The target is a winged helix-turn-helix domain-containing protein from Candidatus Bathyarchaeota.

Target sequence: MSLEEYVSNPLWPLLVETVHTMIMYPHHKAYARDVVLHEQPNATAQELAIKLGIPLGEALVILCELRKTKPEGKNASQT

Starting nanobody, numbered sequentially like the target: QVQLQESGGGLVQPGGSLRLSCAASGDVSSIISMGWYRQSPGKQRELVATINKNGIKAHVYSVKGRFTISRENAKNAWYLQMNSLKPEDTGVYYCHAVLKGDSDSWGQGTQVTVSS

In silico complex, binder last:
């Protein structure tokens, strides 16, 4: 299931709100941005969840947020 | 920008205690959450404890009941009290600040060695 399919789910905003209450979430997001996606720009939510030891739902929210600031989320030559 | 300095690491016997300190300078008011990571030899850096701007703490299961993160507002300092230390707690401990505006800062790390 693509990130776009998750984001269109009516329950997506509830998941985002729940993830944002997780105390460790800000640190997981920063580490994902600076370390995990730097080394593996195309990491899946499942791969991120395994690397950080976090629930898949948290990883989905983190990836969605980090990829929103890029032109796309799939360009291999991208910054 | 925020600069972080850890201190308080050292060599300790199993069952012993250490208190790590993280001193922050610069734009300290921009810090929204502080965390402690550790990195054991040959392993990935792992988050062990966090405290947010409202004082709400979280600890990973492996250190719960033994480690306590805290903050001293007057000194721009954060602490990790480590009790009942085990050899598996050996590693380099880093403080990590999450800042407003989607940025972060790392300390240089302090070595903790627990040996029998």
């Amino acid at each position: 299931m693509s990130l776009e399919e998750y984001v269109s789910n009516p329950l997506w905003p509830l998941l985002v709100e729940t993830v944002h209450t997780m105390i460790m979430y800000p640190h997981h997001k920063a580490y994902a941005r600076d370390v995990v996606l730097h080394e593996q720009p195309n990491a899946t939510a499942q791969e991120l969840a395994i690397k950080l030891g976090i629930p898949l739902g948290e990883a989905l929210v983190i990836l969605c947020e980090l990829r929103k600031t890029k032109p796309e989320g799939k360009n291999a030559s991208q910054t | 920008q925020v600069q972080l300095q850890e201190s308080g690491g050292g060599l300790v016997q199993p069952g012993g205690s250490l208190r790590l300190s993280c001193a922050a300078s610069g734009d300290v008011s921009s810090i929204i959450s502080m965390g402690w990571y550790r990195q054991s030899p040959g392993k990935q850096r792992e988050l062990v404890a966090t405290i947010n701007k409202n004082g709400i703490k979280a600890h990973v299961y492996s250190v719960k009941g033994r480690f306590t993160i805290s903050r001293e507002n007057a000194k721009n300092a954060w602490y990790l009290q480590m009790n009942s230390l085990k050899p598996e707690d050996t590693g380099v401990y880093y403080c990590h600040a999450v800042l407003k505006g989607d940025s972060d800062s790392w300390g240089q790390g302090t070595q903790v060695t627990v040996s029998s």

All structures and effects on binding described here are computed, not measured.

Step 1. What does p.Met34Val, in the binder's CDR1, do to predicted binding?

Result: It is reduced. Both methionine and valine only graze the target's His27, and binder Asp102 even gains a salt bridge to target Lys29, so the contacts do not explain the decline. Position 34 usually faces a nanobody's core, where valine may support the loop less well.

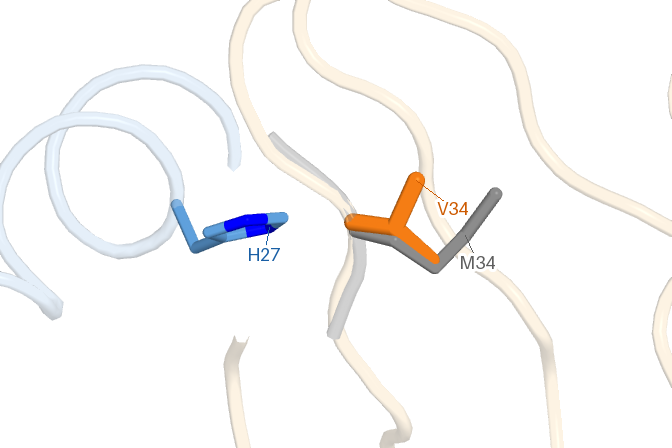
p.Met34Val near target His27, with the old side chain gray, the new one orange and target residues blue. These views use one predicted model apiece and draw its polar contacts as dashes; a bond that most other predictions lack is treated as absent in the text.

Step 2. How does the CDR3 pair p.Asp102Leu/p.Ser103Gln compare with the parent sequence?

Result: It ranks far worse. In the parent, the backbone of Asp102 hydrogen-bonds to target Arg33, which Ser103 just brushes. The variant cannot be placed reliably on the target. A backbone bond needs no particular side chain, so the loop's shape may have changed, but neither edit can be singled out.

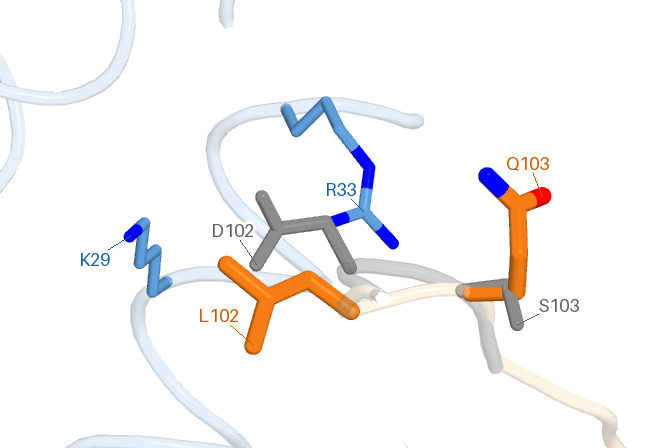
p.Asp102Leu/p.Ser103Gln laid onto the parent's pose, with target Lys29 and Arg33.

Step 3. What is the effect of p.Ala58Ser in CDR2?

Result: The variant scores far below the parent sequence. Ala58 rests against target Ile23 and Met24, and with serine the binding mode becomes uncertain. The added hydroxyl probably suits this nonpolar patch poorly, since it would shed water without finding a hydrogen-bond partner.

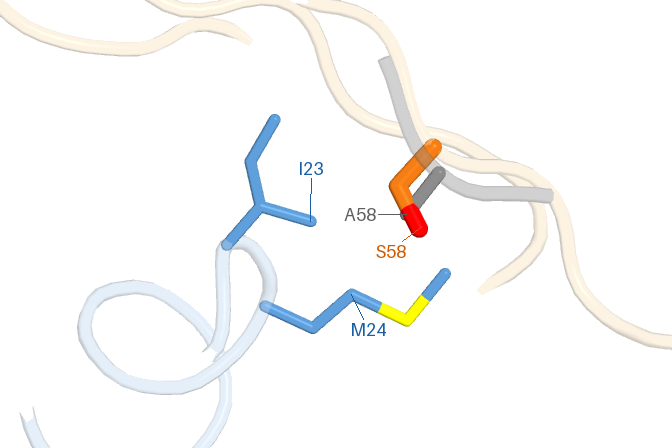
p.Ala58Ser beside target Ile23 and Met24.

Step 4. What happens with p.Lys53Asp/p.Asp102Glu, in CDR2 and CDR3 respectively?

Result: Predicted binding is improved, and the variant becomes the parent sequence. Position 53 makes no lasting target contact with either residue. Glu102 keeps the backbone hydrogen bond to target Arg33 and adds a salt bridge to target Lys29, while binder Tyr37 stops packing against target His27. Glutamate's longer reach is a plausible cause, but the charge reversal at 53 came with it, so the credit cannot be assigned.

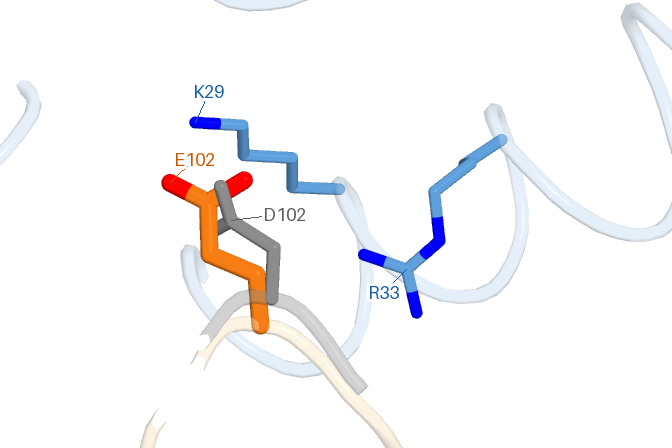
p.Asp102Glu with target Lys29 and Arg33.

Step 5. How does p.Ser33Ala/p.Met34His, in CDR1, fare?

Result: It is far inferior by the score. Ser33 lies against target His27 and hydrogen-bonds to it, while Met34 hardly reaches that residue. No dependable complex emerges for the variant. Alanine removes the hydroxyl, and histidine puts a polar ring at a probably inward-facing position; either could be responsible.

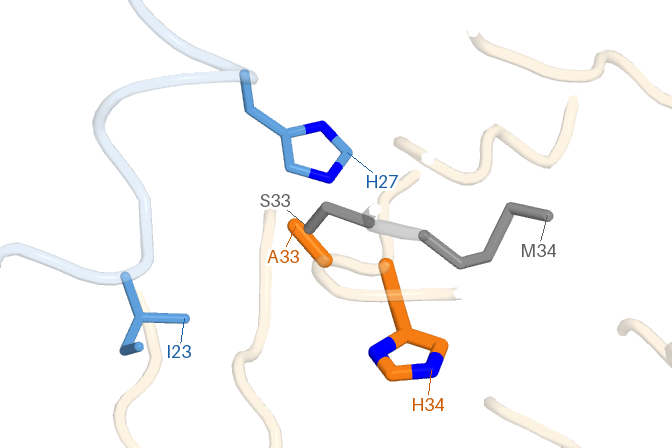
p.Ser33Ala/p.Met34His near target Ile23 and His27.

Step 6. What does p.Ser33Thr do on its own?

Result: This edit is expected to hurt greatly. Threonine retains a hydroxyl that could in principle bond to target His27, yet the model finds no trustworthy placement. Its extra methyl may crowd the histidine or turn the hydroxyl away. Together with step 5, this suggests that both the size and the polarity of serine matter.

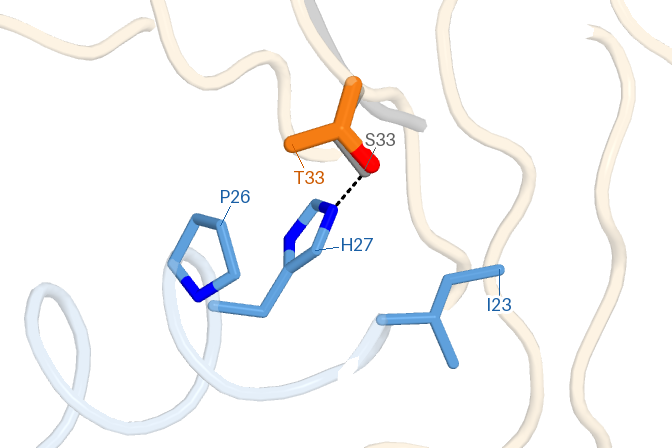
p.Ser33Thr with target Ile23, Pro26 and His27.

Step 7. Where does p.Ile56Gln, in CDR2, rank against the parent sequence?

Result: It ranks better and is carried forward. Isoleucine and glutamine both lie against Ile23, in a target loop, so the contacts do not reveal why. If the position is partly exposed, glutamine could touch Ile23 with its methylene groups while keeping its amide in water.

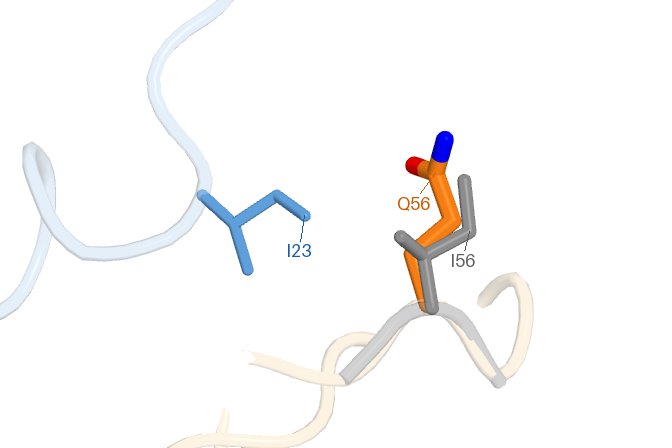
p.Ile56Gln beside target Ile23.

Step 8. What follows from p.Ile32Gly in CDR1?

Result: Predicted binding is essentially unchanged, and the parent sequence stays. Neither residue holds a steady contact with the target. Although it adjoins binder Ser33, this side chain seems to contribute little.

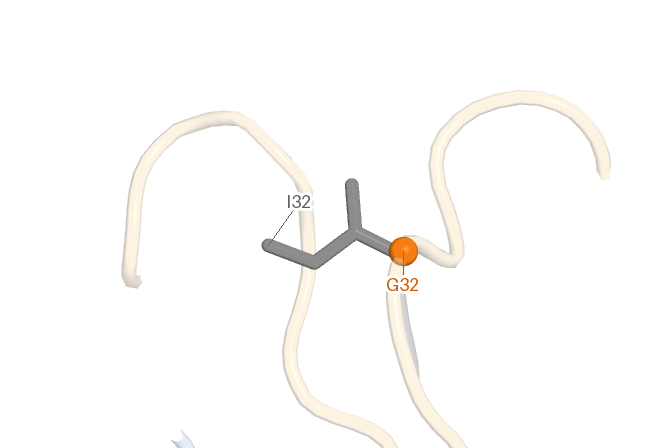
p.Ile32Gly, with no target residue close enough to be drawn.

Step 9. How does p.Gln56Tyr change the CDR2 picture?

Result: The variant scores far below the parent sequence. Tyrosine sits against target Ile23 just as glutamine does, so no lost contact accounts for the drop. A large, rigid ring may be harder to accommodate here than a flexible chain.

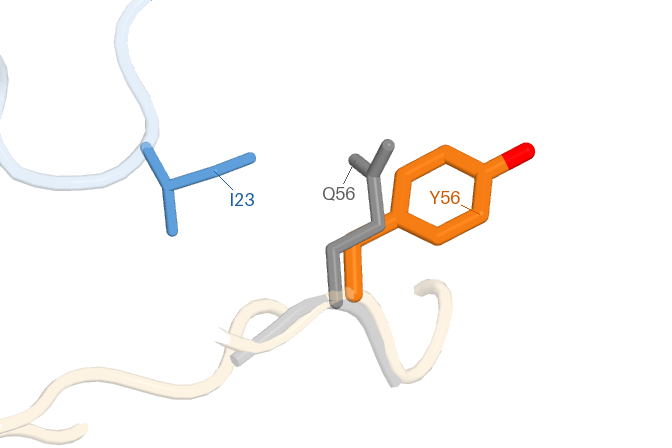
p.Gln56Tyr beside target Ile23.

Step 10. What is predicted for p.Ala58Trp/p.Val98Leu, spanning CDR2 and CDR3?

Result: Predicted binding is sharply reduced. In the parent, Ala58 meets target Ile23 and Met24, and Val98 meets target Pro26 and His27. The variant has no well-defined position on the target. Both edits enlarge side chains already in contact, so crowding is likely, though it could arise at either site.

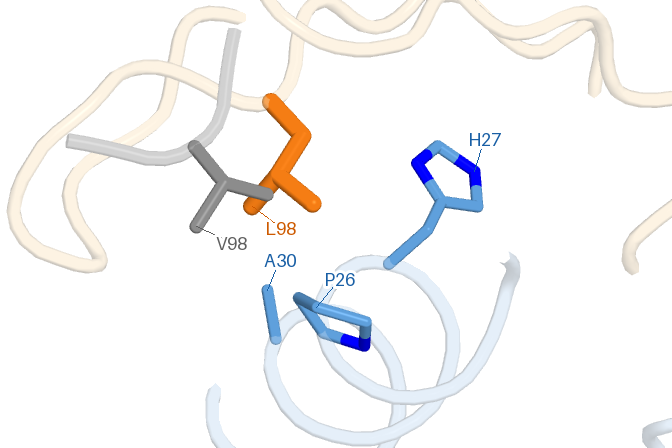
p.Val98Leu with target Pro26, His27 and Ala30.

Step 11. How does p.Thr50Leu, in CDR2, compare?

Result: It ranks far worse than the parent sequence. Thr50 nestles against Met24 and His27 in the helical part of the target, and with leucine the docking is unresolved. Leucine might seem a natural partner for methionine, but it is larger than threonine and branches farther out, which this space may not allow.

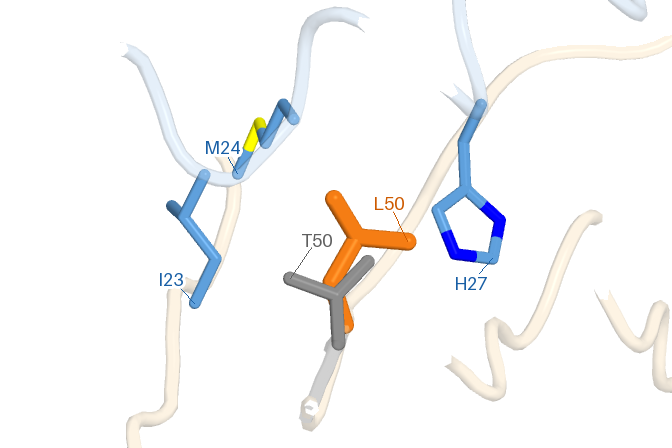
p.Thr50Leu with target Ile23, Met24 and His27.

Step 12. What does p.Asp104Ala, in CDR3, do?

Result: The variant is superior by the score and becomes the parent sequence. Asp104 lies against target Ala30 and forms a salt bridge with target Arg33, but it also sits close to the like charge of target Asp34. Alanine only skims these residues. Relief from repulsion, and from the cost of taking a carboxylate out of water, apparently outweighs the lost salt bridge.

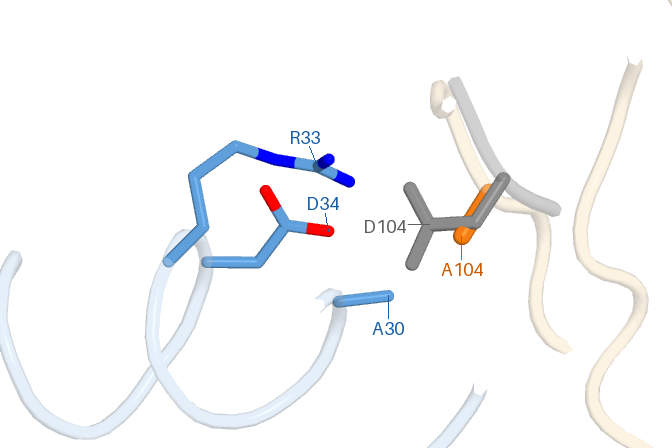
p.Asp104Ala with target Ala30, Arg33 and Asp34.

Step 13. What is the outcome of p.Gly35Leu/p.Ser103Arg, in CDR1 and CDR3?

Result: The pair is expected to hurt severely. In the parent, Gly35 makes only glancing contact with target His27, as Ser103 does with target Arg33. The variant yields no credible arrangement with the target. Leucine adds bulk near the histidine, and arginine brings positive charge near another arginine; this step cannot separate the two effects.

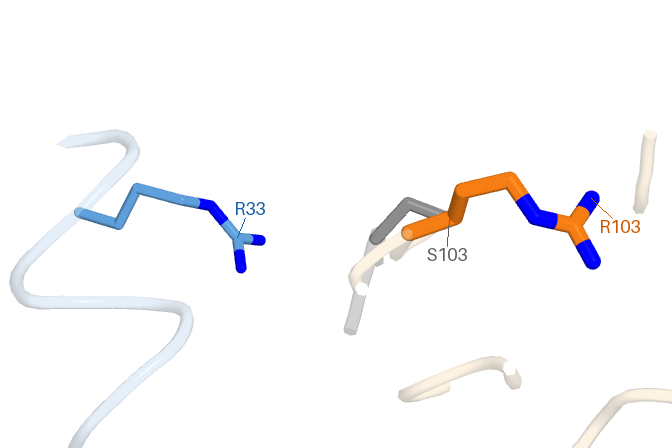
p.Ser103Arg laid onto the parent's pose, with target Arg33.

Step 14. How does the single edit p.Gly35Asn score?

Result: It scores far below the parent sequence, with no settled binding mode. Glycine's faint contact with target His27 may be misleading: its lack of a side chain could be what leaves room for the ring. Asparagine can form hydrogen bonds, but would probably intrude on that space.

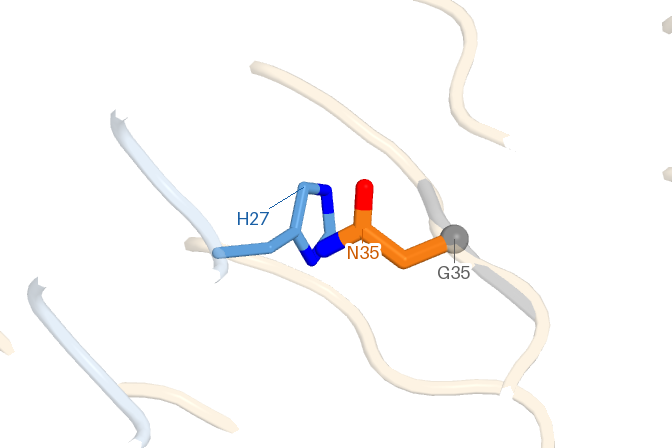
p.Gly35Asn laid onto the parent's pose, with target His27.

Step 15. What happens with p.Gln56Gly in CDR2?

Result: It ranks about level with the parent sequence, which is retained. Glycine has only marginal contact with target Ile23, but binder Thr50 now packs against that residue and may compensate. With glycine matching glutamine, and isoleucine and tyrosine each scoring below it, hydrophobic bulk at 56 appears to offer no benefit.

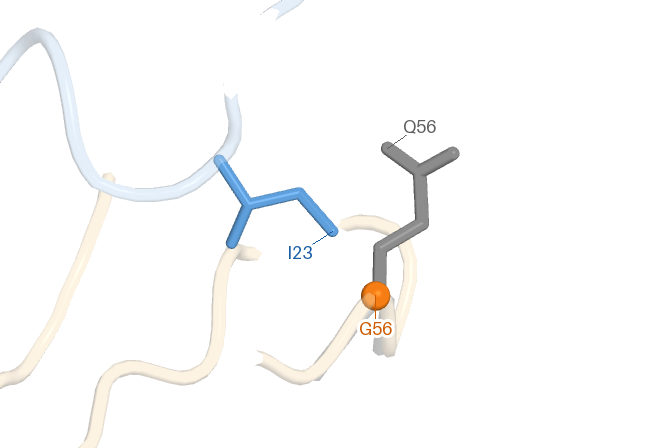
p.Gln56Gly beside target Ile23.

Step 16. What is the effect of p.Ala104Tyr in CDR3?

Result: Predicted binding is reduced. Where alanine only skims the target, tyrosine presses against target Asp34 and hydrogen-bonds to it. The added contact evidently does not pay, perhaps because it displaces water from the carboxylate or strains the loop. Alanine has now ranked above both a charged and an aromatic residue here.

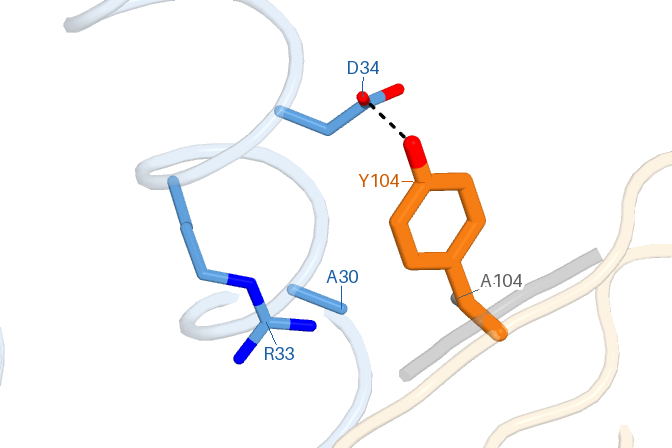
p.Ala104Tyr with target Ala30, Arg33 and Asp34.

Step 17. How does p.Glu102Tyr, in CDR3, compare with the parent sequence?

Result: The two are roughly equal by the score, and glutamate stays. Glu102 lies along target Lys29 and forms a salt bridge with it. Tyrosine gives up the bridge but rests against target Tyr25, Pro26 and Lys29, and the backbone hydrogen bond to target Arg33 survives. Broader packing seems able to replace the charge pair, so lost charge alone is an unlikely explanation for step 2.

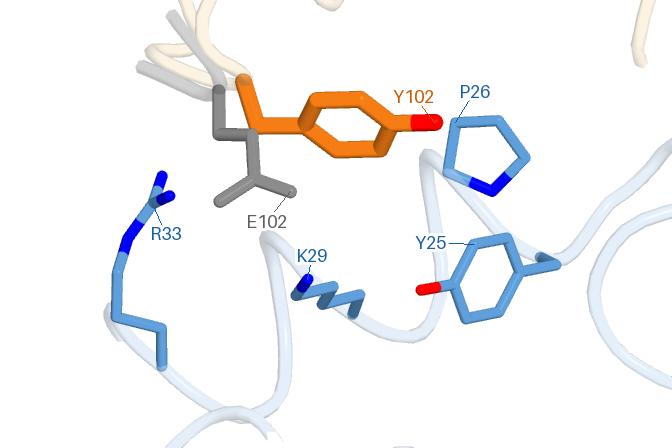
p.Glu102Tyr with target Tyr25, Pro26, Lys29 and Arg33.

Step 18. What does p.Gly35Asp, in CDR1, do to predicted binding?

Result: It is greatly reduced. Aspartate could in principle pair with target His27, which glycine scarcely touches, but the model cannot seat the variant with any certainty. Nonpolar, polar and charged replacements at 35 all share this outcome, although leucine came with another edit. Lack of room is the simplest inference.

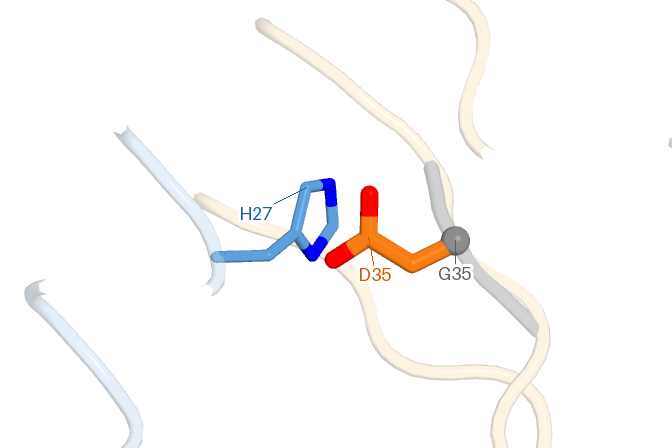
p.Gly35Asp laid onto the parent's pose, with target His27.

The best design overall is the parent sequence from step 12, carrying p.Lys53Asp/p.Ile56Gln/p.Asp102Glu/p.Asp104Ala. It ranks far better than the starting nanobody, and its interface is predicted with confidence.

Final sequence: QVQLQESGGGLVQPGGSLRLSCAASGDVSSIISMGWYRQSPGKQRELVATINDNGQKAHVYSVKGRFTISRENAKNAWYLQMNSLKPEDTGVYYCHAVLKGESASWGQGTQVTVSS

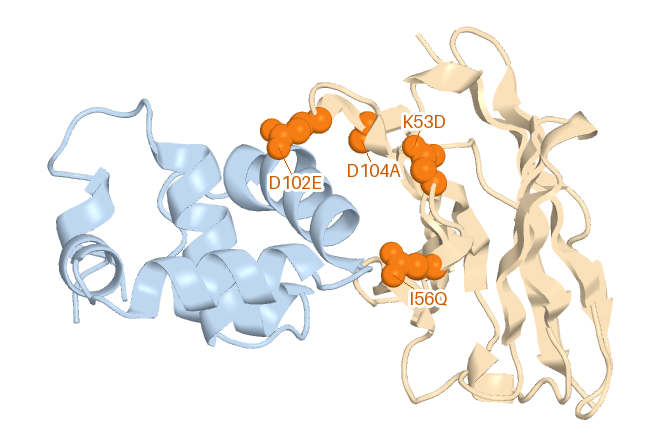
The whole final complex, with the target pale blue, the binder pale orange and side chains that differ from the start as orange spheres.

The predictions favor a binder that fits closely around target His27. Binder Ser33 and His96 hydrogen-bond to this residue, Tyr37 bonds to its backbone, and Leu47, Thr50 and Val98 pack around it. The favored pattern keeps serine at 33, no side chain at 35, a compact threonine at 50 and the supporting methionine at 34. Every variant that enlarges 33, 35 or 50 ranks far worse.

Next to this site, target Ile23 and Met24 suit a small nonpolar residue at binder position 58, with Leu47 and Val60 also covering Met24. Binder position 56 does best with glutamine or glycine and poorly with tyrosine. Framework residues Tyr37, Arg45 and Trp106 rest against target Tyr31; no edit tests them.

Along the target's charged stretch, the predictions favor glutamate or tyrosine at binder position 102, each meeting Lys29 while keeping the backbone bond to Arg33. At binder position 104 they favor a small, neutral alanine. The things to avoid are added bulk around target His27, a hydroxyl at binder position 58, and an acidic or large aromatic side chain beside target Asp34, even when it brings a salt bridge or hydrogen bond.